# Mutations in a minibinder against the antirepressor AbbA

The target is the antirepressor AbbA from Bacillales.

Target sequence: MLGLLINELEREEIEYLIKREMDELLFDLDDHRIDHMVKRAMQERYELLFELFKRIANHKECLKYMPRKKKHQ

Starting binder sequence: SAELRRRLRRLDATFARDAPEFQAIIRRAEARLAVEEALGDQGDGGESPLEFARRILRFYRSLFEGIVRRYRIKRAEILRQLQ

Co-folded model of the target and the binder:
Amino acid sequence: MLGLLINELEREEIEYLIKREMDELLFDLDDHRIDHMVKRAMQERYELLFELFKRIANHKECLKYMPRKKKHQ
Amino acid sequence: SAELRRRLRRLDATFARDAPEFQAIIRRAEARLAVEEALGDQGDGGESPLEFARRILRFYRSLFEGIVRRYRIKRAEILRQLQ
Repeated sequence: MLGLLINELEREEIEYLIKREMDELLFDLDDHRIDHMVKRAMQERYELLFELFKRIANHKECLKYMPRKKKHQ
Repeated sequence: SAELRRRLRRLDATFARDAPEFQAIIRRAEARLAVEEALGDQGDGGESPLEFARRILRFYRSLFEGIVRRYRIKRAEILRQLQ
């Protein structure tokens, strides 16, 4: 586990960068031309970014980006 | 330990299986781009087939870079724990 001390300006910039990447992933996840293997990789990247996002963004923003999970046991 | 060595073997096996398949997907995207470049297509205001081919190839390469990066990080961590 790694810790990092950031100020509010850094937090805002990190939040912006993560949101931009997650928005691009969401857009492309709806694209039927993309291979299923690639979509699986996209979802994995999204979930990693969302876990990081939860550490820096407020609750309202987290709800907007919450992944829709399908239970595959 | 035996647990860490099993994790390492699984990690390596998964990457060895999936990486060539992803690279084949990238090669197909490269071939599609070459076709679109040869056609010299122009869209009428939306994303043209050429623009789509360029965007998707760049995106697939970025995703594959991420897969490799995560593999290397996970592998390095397991090796450190085995020392």

All structures and effects on binding described here come from a predictive model, so they are plausible estimates and not measurements.

## Arg28 to Gln

Should the binder carry Arg28 to Gln, its predicted affinity for the target holds about steady. Arg28, on the binder's first helix, only grazes target Asp35, and glutamine makes no lasting contact. Binder Ile67 meanwhile settles against target Ala41. The arginine seems to contribute little, and the starting design remains the parent sequence.

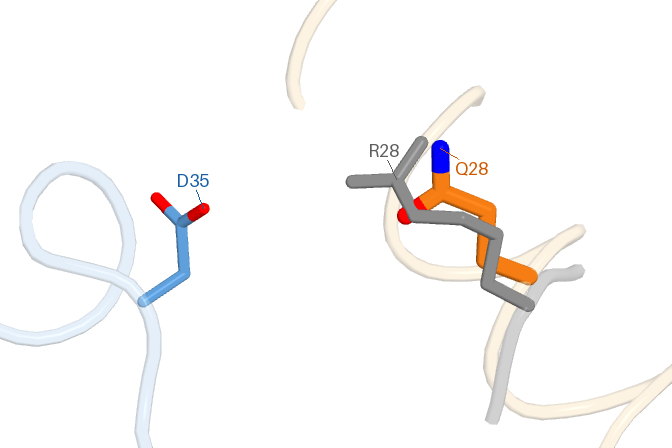
Binder Arg28 to Gln beside target Asp35, with the old side chain in gray, the new one in orange and the target residue in blue. In every panel, a dashed line is a polar contact in that particular model; a bond that most other predictions lack is treated as absent in the text.

## Glu21 to Lys and Leu63 to Asp

The model suggests that Glu21 to Lys with Leu63 to Asp leaves affinity far lower than before. In the parent sequence, binder Glu21 rests on target Met37, and Leu63, on the binder's second helix, meets target Met42. The mutant cannot be placed reliably on the target and is dropped. Burying a carboxylate where leucine sat is probably costly, although the charge reversal at position 21 may also matter.

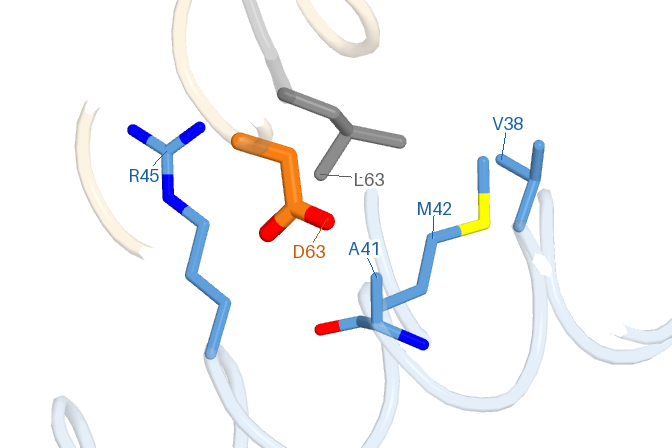
Binder Leu63 to Asp with target Val38, Ala41, Met42 and Arg45.

## Phe52 to Leu and Arg70 to His

The mutant with Phe52 to Leu and Arg70 to His shows poorer predicted binding. On the second helix of the parent sequence, Phe52 lies against target Arg33, while Arg70 just reaches target Leu48. Leucine may be a poorer partner for arginine than a flat ring is, but the mutant's bound position is uncertain and the two effects cannot be separated. Neither mutation is kept.

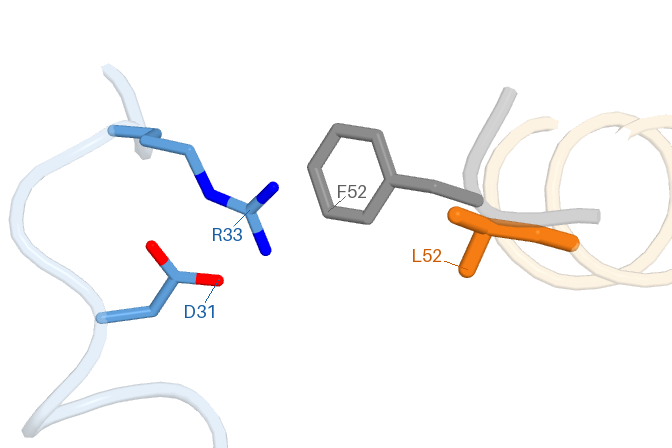
Binder Phe52 to Leu with target Asp31 and Arg33.

## Ala76 to Ser

Once Ala76 to Ser is made, the modelled interaction is about as strong as that of the parent sequence. This position, late in the binder's second helix, has no stable target contact with either side chain. Binder Tyr60 loses its contact with target Ile34 at no apparent cost. The parent sequence keeps alanine.

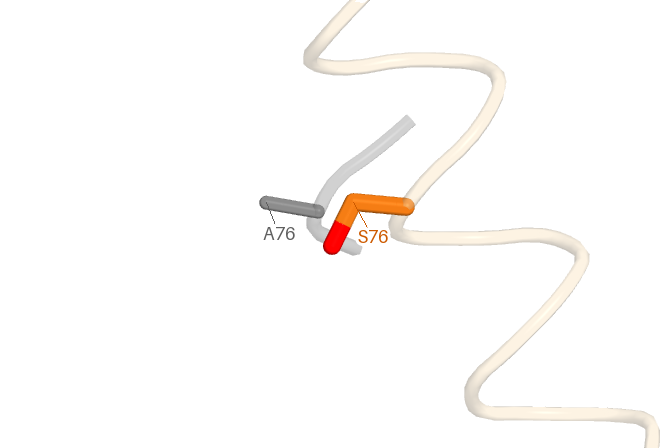
Binder Ala76 to Ser, with no target residue near enough to draw.

## Phe59 to Arg

Should the binder carry Phe59 to Arg, its affinity is predicted to rise. Phe59, on the binder's second helix, lies against target Leu25, Asp28 and Met42. Arginine keeps the Met42 contact and forms salt bridges with target Glu21, Glu24 and Asp28, while binder Phe22 gains a contact with target Ala41.

A long, positive side chain probably suits this acidic stretch of helix better than a neutral ring, enough to outweigh the like charge of nearby target Arg45. This mutant becomes the parent sequence.

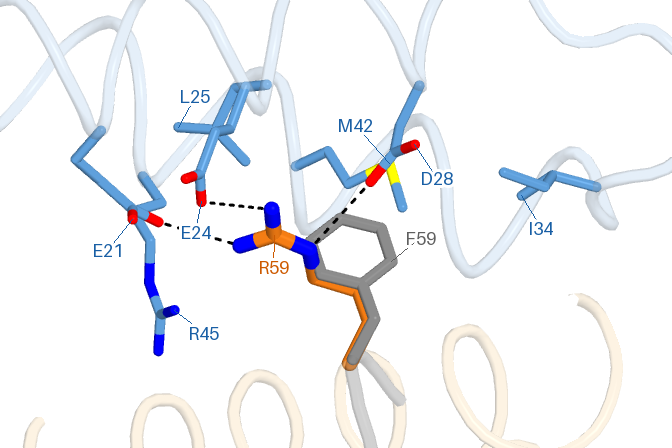
Binder Phe59 to Arg with target Glu21, Glu24, Leu25, Asp28, Ile34, Met42 and Arg45.

## Phe22 to Trp

The model suggests that Phe22 to Trp lowers affinity. Phe22, on the binder's first helix, sits against target Val38 and Ala41, and tryptophan reaches target Met37 as well. Binder Arg55 gains a contact with target Phe27, but binder Ile25 loses its contact with target Asp35. The larger ring may fit this nonpolar patch less well despite its reach, and it is not kept.

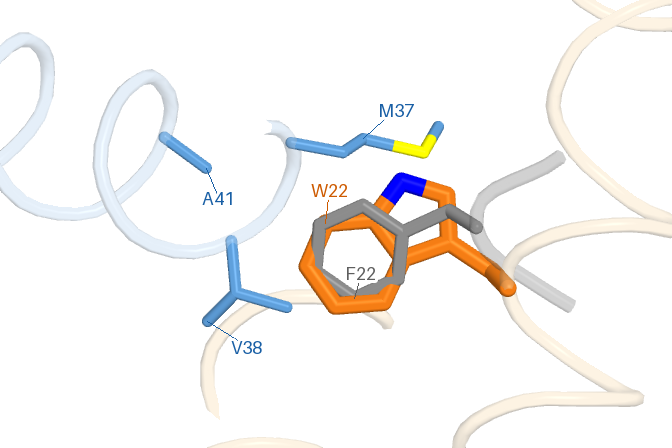
Binder Phe22 to Trp with target Met37, Val38 and Ala41.

## Phe22 to Val and Glu47 to Lys

The mutant with Phe22 to Val and Glu47 to Lys shows much poorer computed binding. Valine shortens the side chain facing target Val38 and Ala41. In the binder's loop, lysine puts a positive charge where Glu47 forms a salt bridge with target Arg33. Either change could be responsible, and no dependable complex emerges to distinguish them. The parent sequence stands.

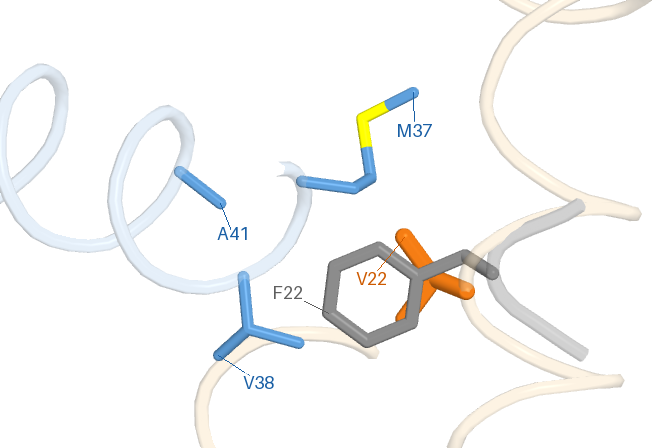
Binder Phe22 to Val with target Met37, Val38 and Ala41.

## Phe22 to Ile and Tyr60 to Thr

Once Phe22 to Ile and Tyr60 to Thr are made, predicted binding is roughly preserved. Binder Ile22 gives up target Val38 and Ala41 and only brushes Met37. On the binder's second helix, Thr60 retains just a trace of the tyrosine's contact with target Val38.

Elsewhere, binder Arg55 meets target Phe27, and binder Glu47 approaches the like-charged target Asp31. Target Arg45 loses both a backbone hydrogen bond with binder Ser62 and its unfavorable closeness to binder Arg70. These contacts do not readily explain the neutral result, but neither ring appears indispensable. The mutations are not carried forward.

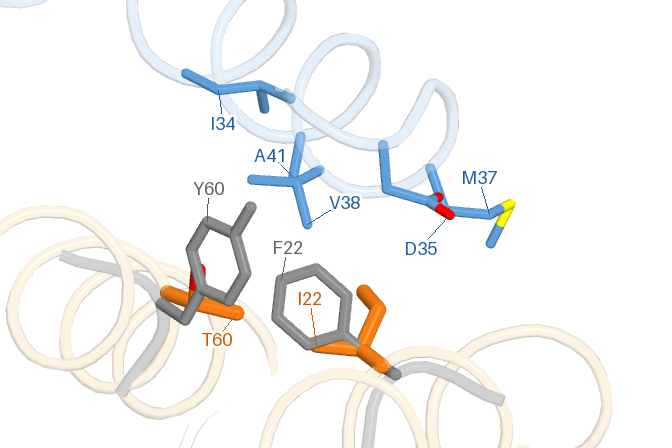
Binder Phe22 to Ile and Tyr60 to Thr with target Ile34, Asp35, Met37, Val38 and Ala41.

## Arg28 to Gln with Arg59 present

Should the binder carry Arg28 to Gln alongside Arg59, its expected affinity again stays about level. The faint contact with target Asp35 disappears and nothing else shifts, which supports a peripheral role for this position. The parent sequence is unchanged.

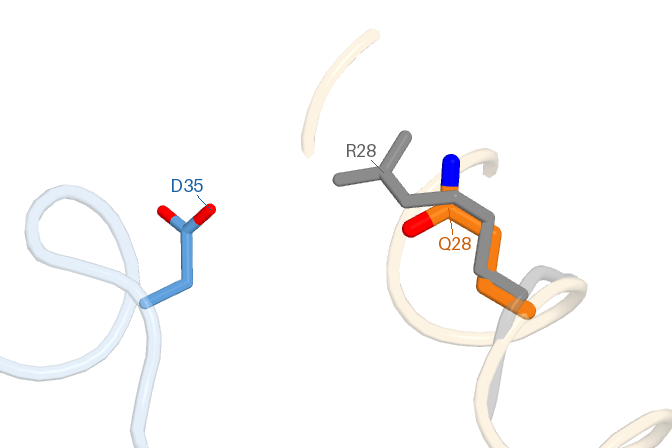
Binder Arg28 to Gln with target Asp35.

## Phe22 to His and Arg55 to Leu

The model suggests that Phe22 to His with Arg55 to Leu leaves affinity far lower. Histidine offers a more polar ring to target Val38 and Ala41. On the binder's second helix, leucine removes a positive charge near target Arg33 but cannot replace the salt bridge to target Asp28. Both mutations may contribute, though the mutant has no trustworthy bound arrangement to confirm this. It is discarded.

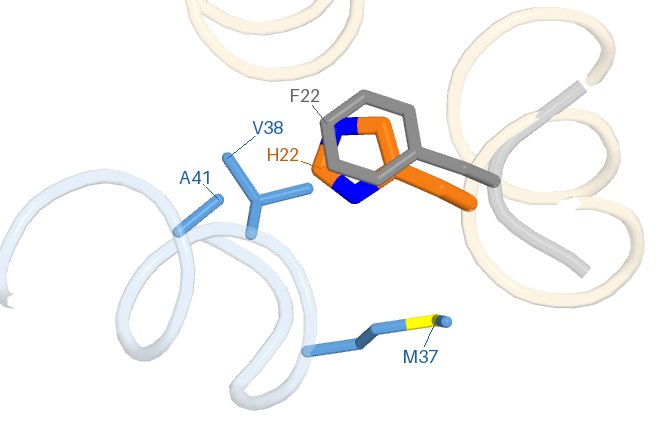
Binder Phe22 to His, overlaid on the earlier design's pose, with target Met37, Val38 and Ala41.

## Phe22 to Tyr and Arg28 to Lys

The mutant with Phe22 to Tyr and Arg28 to Lys shows weaker predicted binding. Binder Tyr22 keeps target Val38 but trades Ala41 for Met37, and binder Lys28 loses the marginal contact with target Asp35. Binder Arg70 is also no longer close to target Arg45. A hydroxyl may be unwelcome on this nonpolar patch, but the mutant does not isolate that effect. Neither mutation is retained.

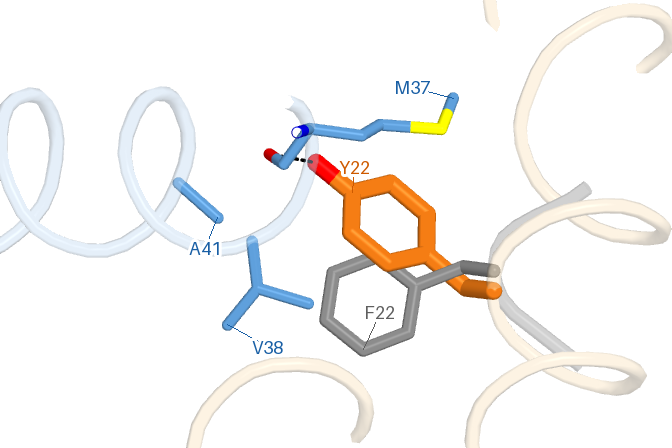
Binder Phe22 to Tyr with target Met37, Val38 and Ala41.

## Glu21 to Arg and Ile25 to Met

Once Glu21 to Arg and Ile25 to Met are made in the binder's first helix, the modelled interaction is weakened. Arginine still rests on target Met37, whereas the new methionine keeps target Asp35 and Val38 but loses Met37. Binder Arg55 and Arg59 gain contacts with target Phe27 and Leu25, respectively, and binder Glu47 nears the like-charged target Asp31. Poorer coverage of Met37 or charge repulsion could explain the loss, and the pair is dropped.

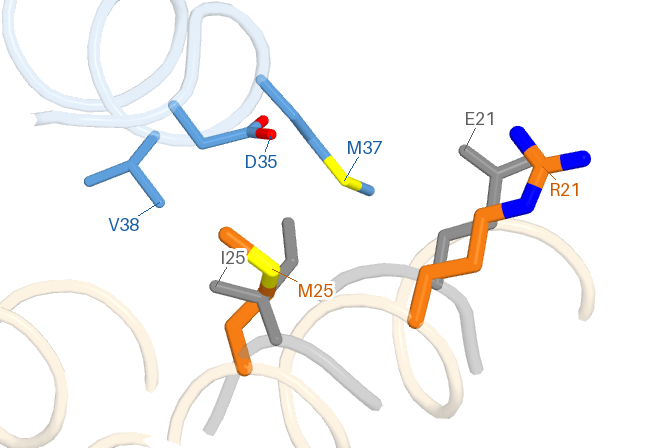
Binder Ile25 to Met and Glu21 to Arg with target Asp35, Met37 and Val38.

## Ile67 to Phe and Arg69 to Leu

Should the binder carry Ile67 to Phe and Arg69 to Leu, its computed affinity hardly moves. On the binder's second helix, Ile67 skims target Ala41 and Arg69 lies near the like-charged target Arg45. Neither replacement makes a lasting contact, so both interactions seem minor, or their losses cancel. The parent sequence stays as it is.

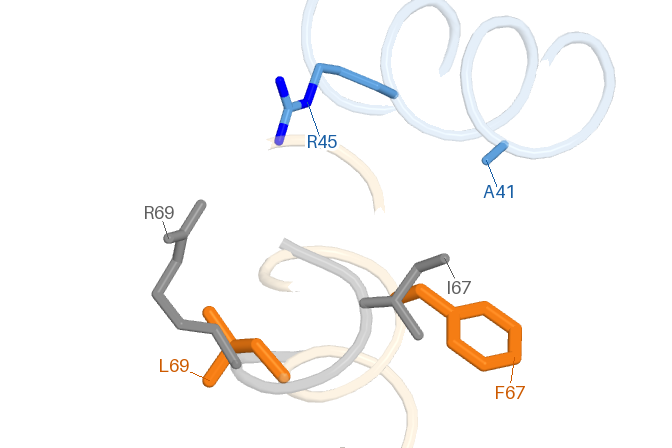
Binder Arg69 to Leu and Ile67 to Phe with target Ala41 and Arg45.

## Glu51 to Ala

The model suggests that Glu51 to Ala leaves affinity about where it was. Although the position adjoins Phe52 on the binder's second helix, neither glutamate nor alanine engages the target consistently. The mutation is not adopted.

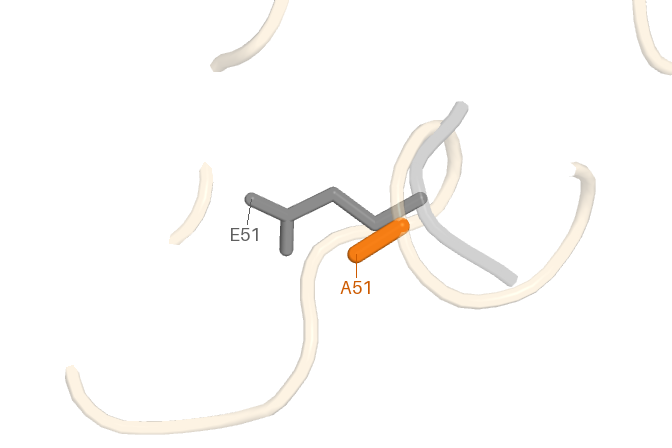
Binder Glu51 to Ala, with no target residue near enough to draw.

## Phe52 to Tyr and Arg72 to Glu

The mutant with Phe52 to Tyr and Arg72 to Glu shows much better predicted binding. Binder Tyr52 stays against target Arg33, and it also lies against target Asp31 and forms a hydrogen bond with it. Binder Arg55 is no longer close to the positive target Arg33, while binder Arg59 loses its contact with target Met42.

Position 72, farther along the binder's second helix, has no stable target contact before or after. The tyrosine hydroxyl is therefore the more visible explanation, but an effect of the charge reversal cannot be excluded. Both mutations enter the parent sequence.

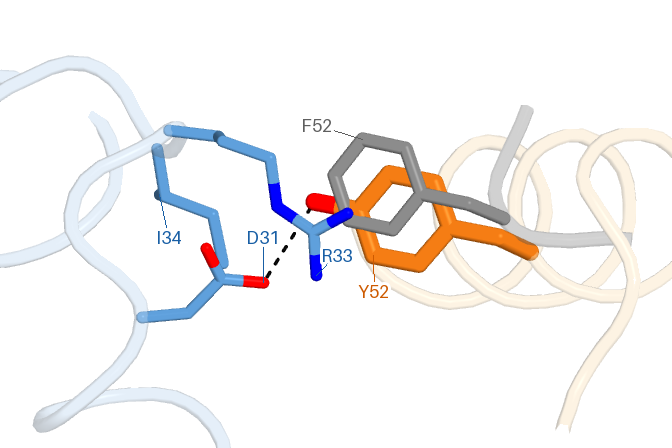
Binder Phe52 to Tyr with target Asp31, Arg33 and Ile34.

## Phe22 to Tyr

Once Phe22 to Tyr is made on its own, the predicted interaction is weakened. Both rings touch target Met37, Val38 and Ala41, so the contacts alone do not explain the difference. Taken with the tryptophan result, it suggests that this patch disfavors a ring larger or more polar than phenylalanine. The parent sequence keeps Phe22.

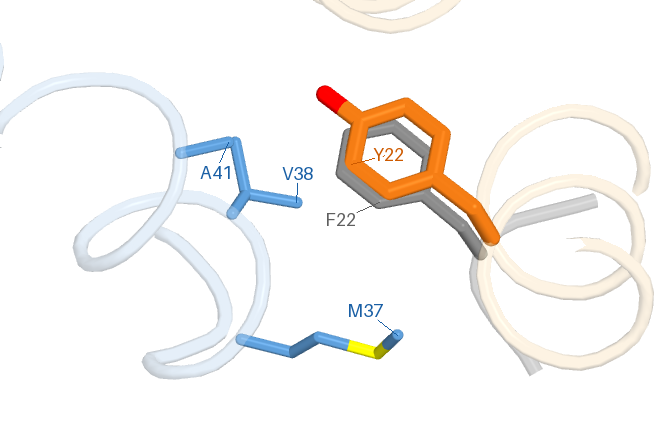
Binder Phe22 to Tyr with target Met37, Val38 and Ala41.

## Ile25 to Gln and Tyr52 to Asn

Should the binder carry Ile25 to Gln and Tyr52 to Asn, its affinity is expected to fall sharply. Glutamine keeps target Asp35 and Val38 but loses Met37. Asparagine forms a hydrogen bond with target Arg33, giving up the ring contacts and the hydrogen bond to target Asp31. Binder Arg32 also approaches the like-charged target Arg33, and binder Arg59 regains target Met42. The polar replacements probably loosen the fit on both binder helices, and neither is kept.

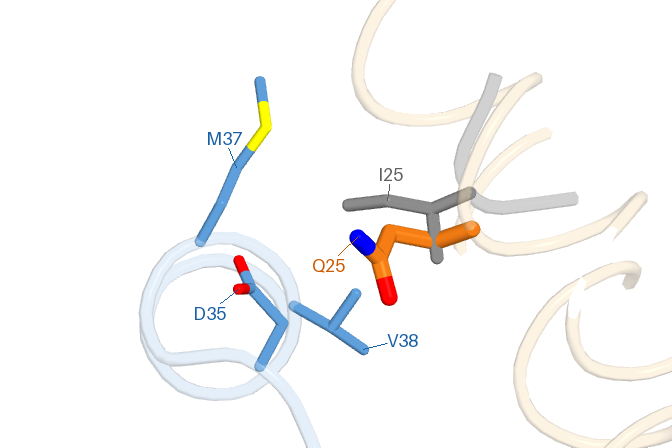
Binder Ile25 to Gln with target Asp35, Met37 and Val38.

## Tyr52 to Phe and Tyr60 to Phe

The model suggests that Tyr52 to Phe with Tyr60 to Phe leaves affinity far lower. Each mutation removes only a hydroxyl. Binder Phe60 retains the contacts with target Ile34 and Val38, whereas binder Phe52 keeps target Arg33 but loses Asp31 entirely. Binder Arg55 forms a salt bridge with that aspartate while coming close to target Arg33 again, and binder Arg59 regains target Met42.

The loss occurs with binder Glu72 still present, which supports a role for the Tyr52 hydrogen bond, although the change at position 60 may contribute. The parent sequence keeps both tyrosines.

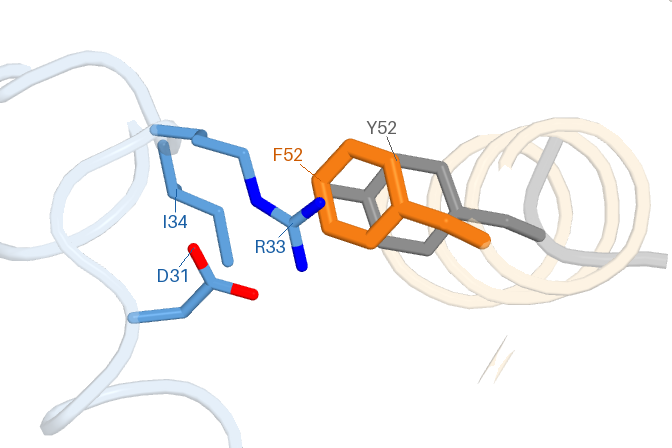
Binder Tyr52 to Phe with target Asp31, Arg33 and Ile34.

## Phe22 to Met and Leu63 to Pro

The mutant with Phe22 to Met and Leu63 to Pro shows much poorer modelled binding. Binder Met22 reaches only target Met37, and binder Pro63 keeps target Ala41 and Met42 but loses Arg45. Among other shifts, the backbone hydrogen bond between binder Ser62 and target Arg45 disappears, and binder Tyr52 no longer lies snugly against target Asp31. Proline may distort the second helix, compounding the reduced coverage at position 22. The mutant is not retained.

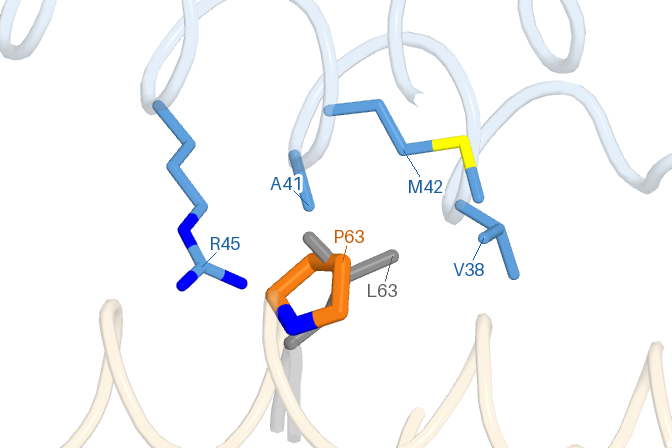
Binder Leu63 to Pro with target Val38, Ala41, Met42 and Arg45.

## Phe52 to Tyr, Phe59 to Arg and Arg72 to Glu together

The best design carries Phe52 to Tyr, Phe59 to Arg and Arg72 to Glu. It is predicted to bind far better than the starting design, and its interface is modelled with confidence.

Final binder sequence: SAELRRRLRRLDATFARDAPEFQAIIRRAEARLAVEEALGDQGDGGESPLEYARRILRRYRSLFEGIVRRYEIKRAEILRQLQ

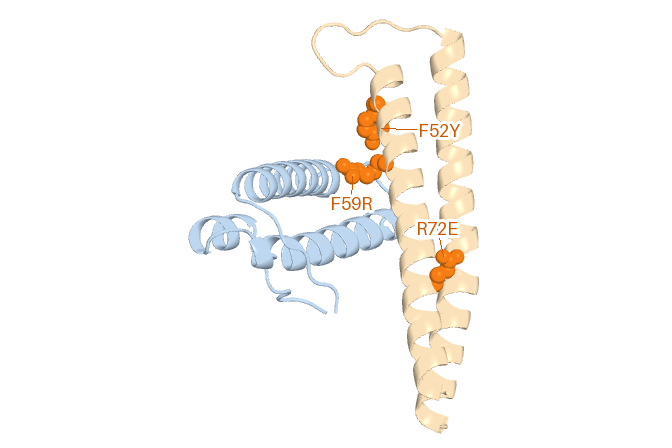
The whole final complex, with the target in pale blue, the binder in pale orange and the side chains that differ from the start as orange spheres.

The predictions favor a binder whose second helix answers the acidic residues of AbbA. Arginine at binder position 59 pairs with target Glu21, Glu24 and Asp28, supported by binder Arg55 at Asp28. Tyrosine appears best at position 52, where it offers a ring to target Arg33 and a hydroxyl to target Asp31, although that evidence comes from paired mutations.

They also favor nonpolar coverage of target Ile34, Met37, Val38, Ala41 and Met42, supplied by binder Phe22, Ile25, Ile56, Tyr60 and Leu63. There is some latitude here, since isoleucine at 22 with threonine at 60 is tolerated. The mutations tried at binder positions 51, 67, 69 and 76, and glutamine at 28, make little predicted difference.

The predictions argue directly against tryptophan or tyrosine at binder position 22. With less certainty, because each came with a second mutation, they argue against aspartate or proline at 63, methionine or glutamine at 25, and removing the salt bridges made by binder Glu47 and Arg55.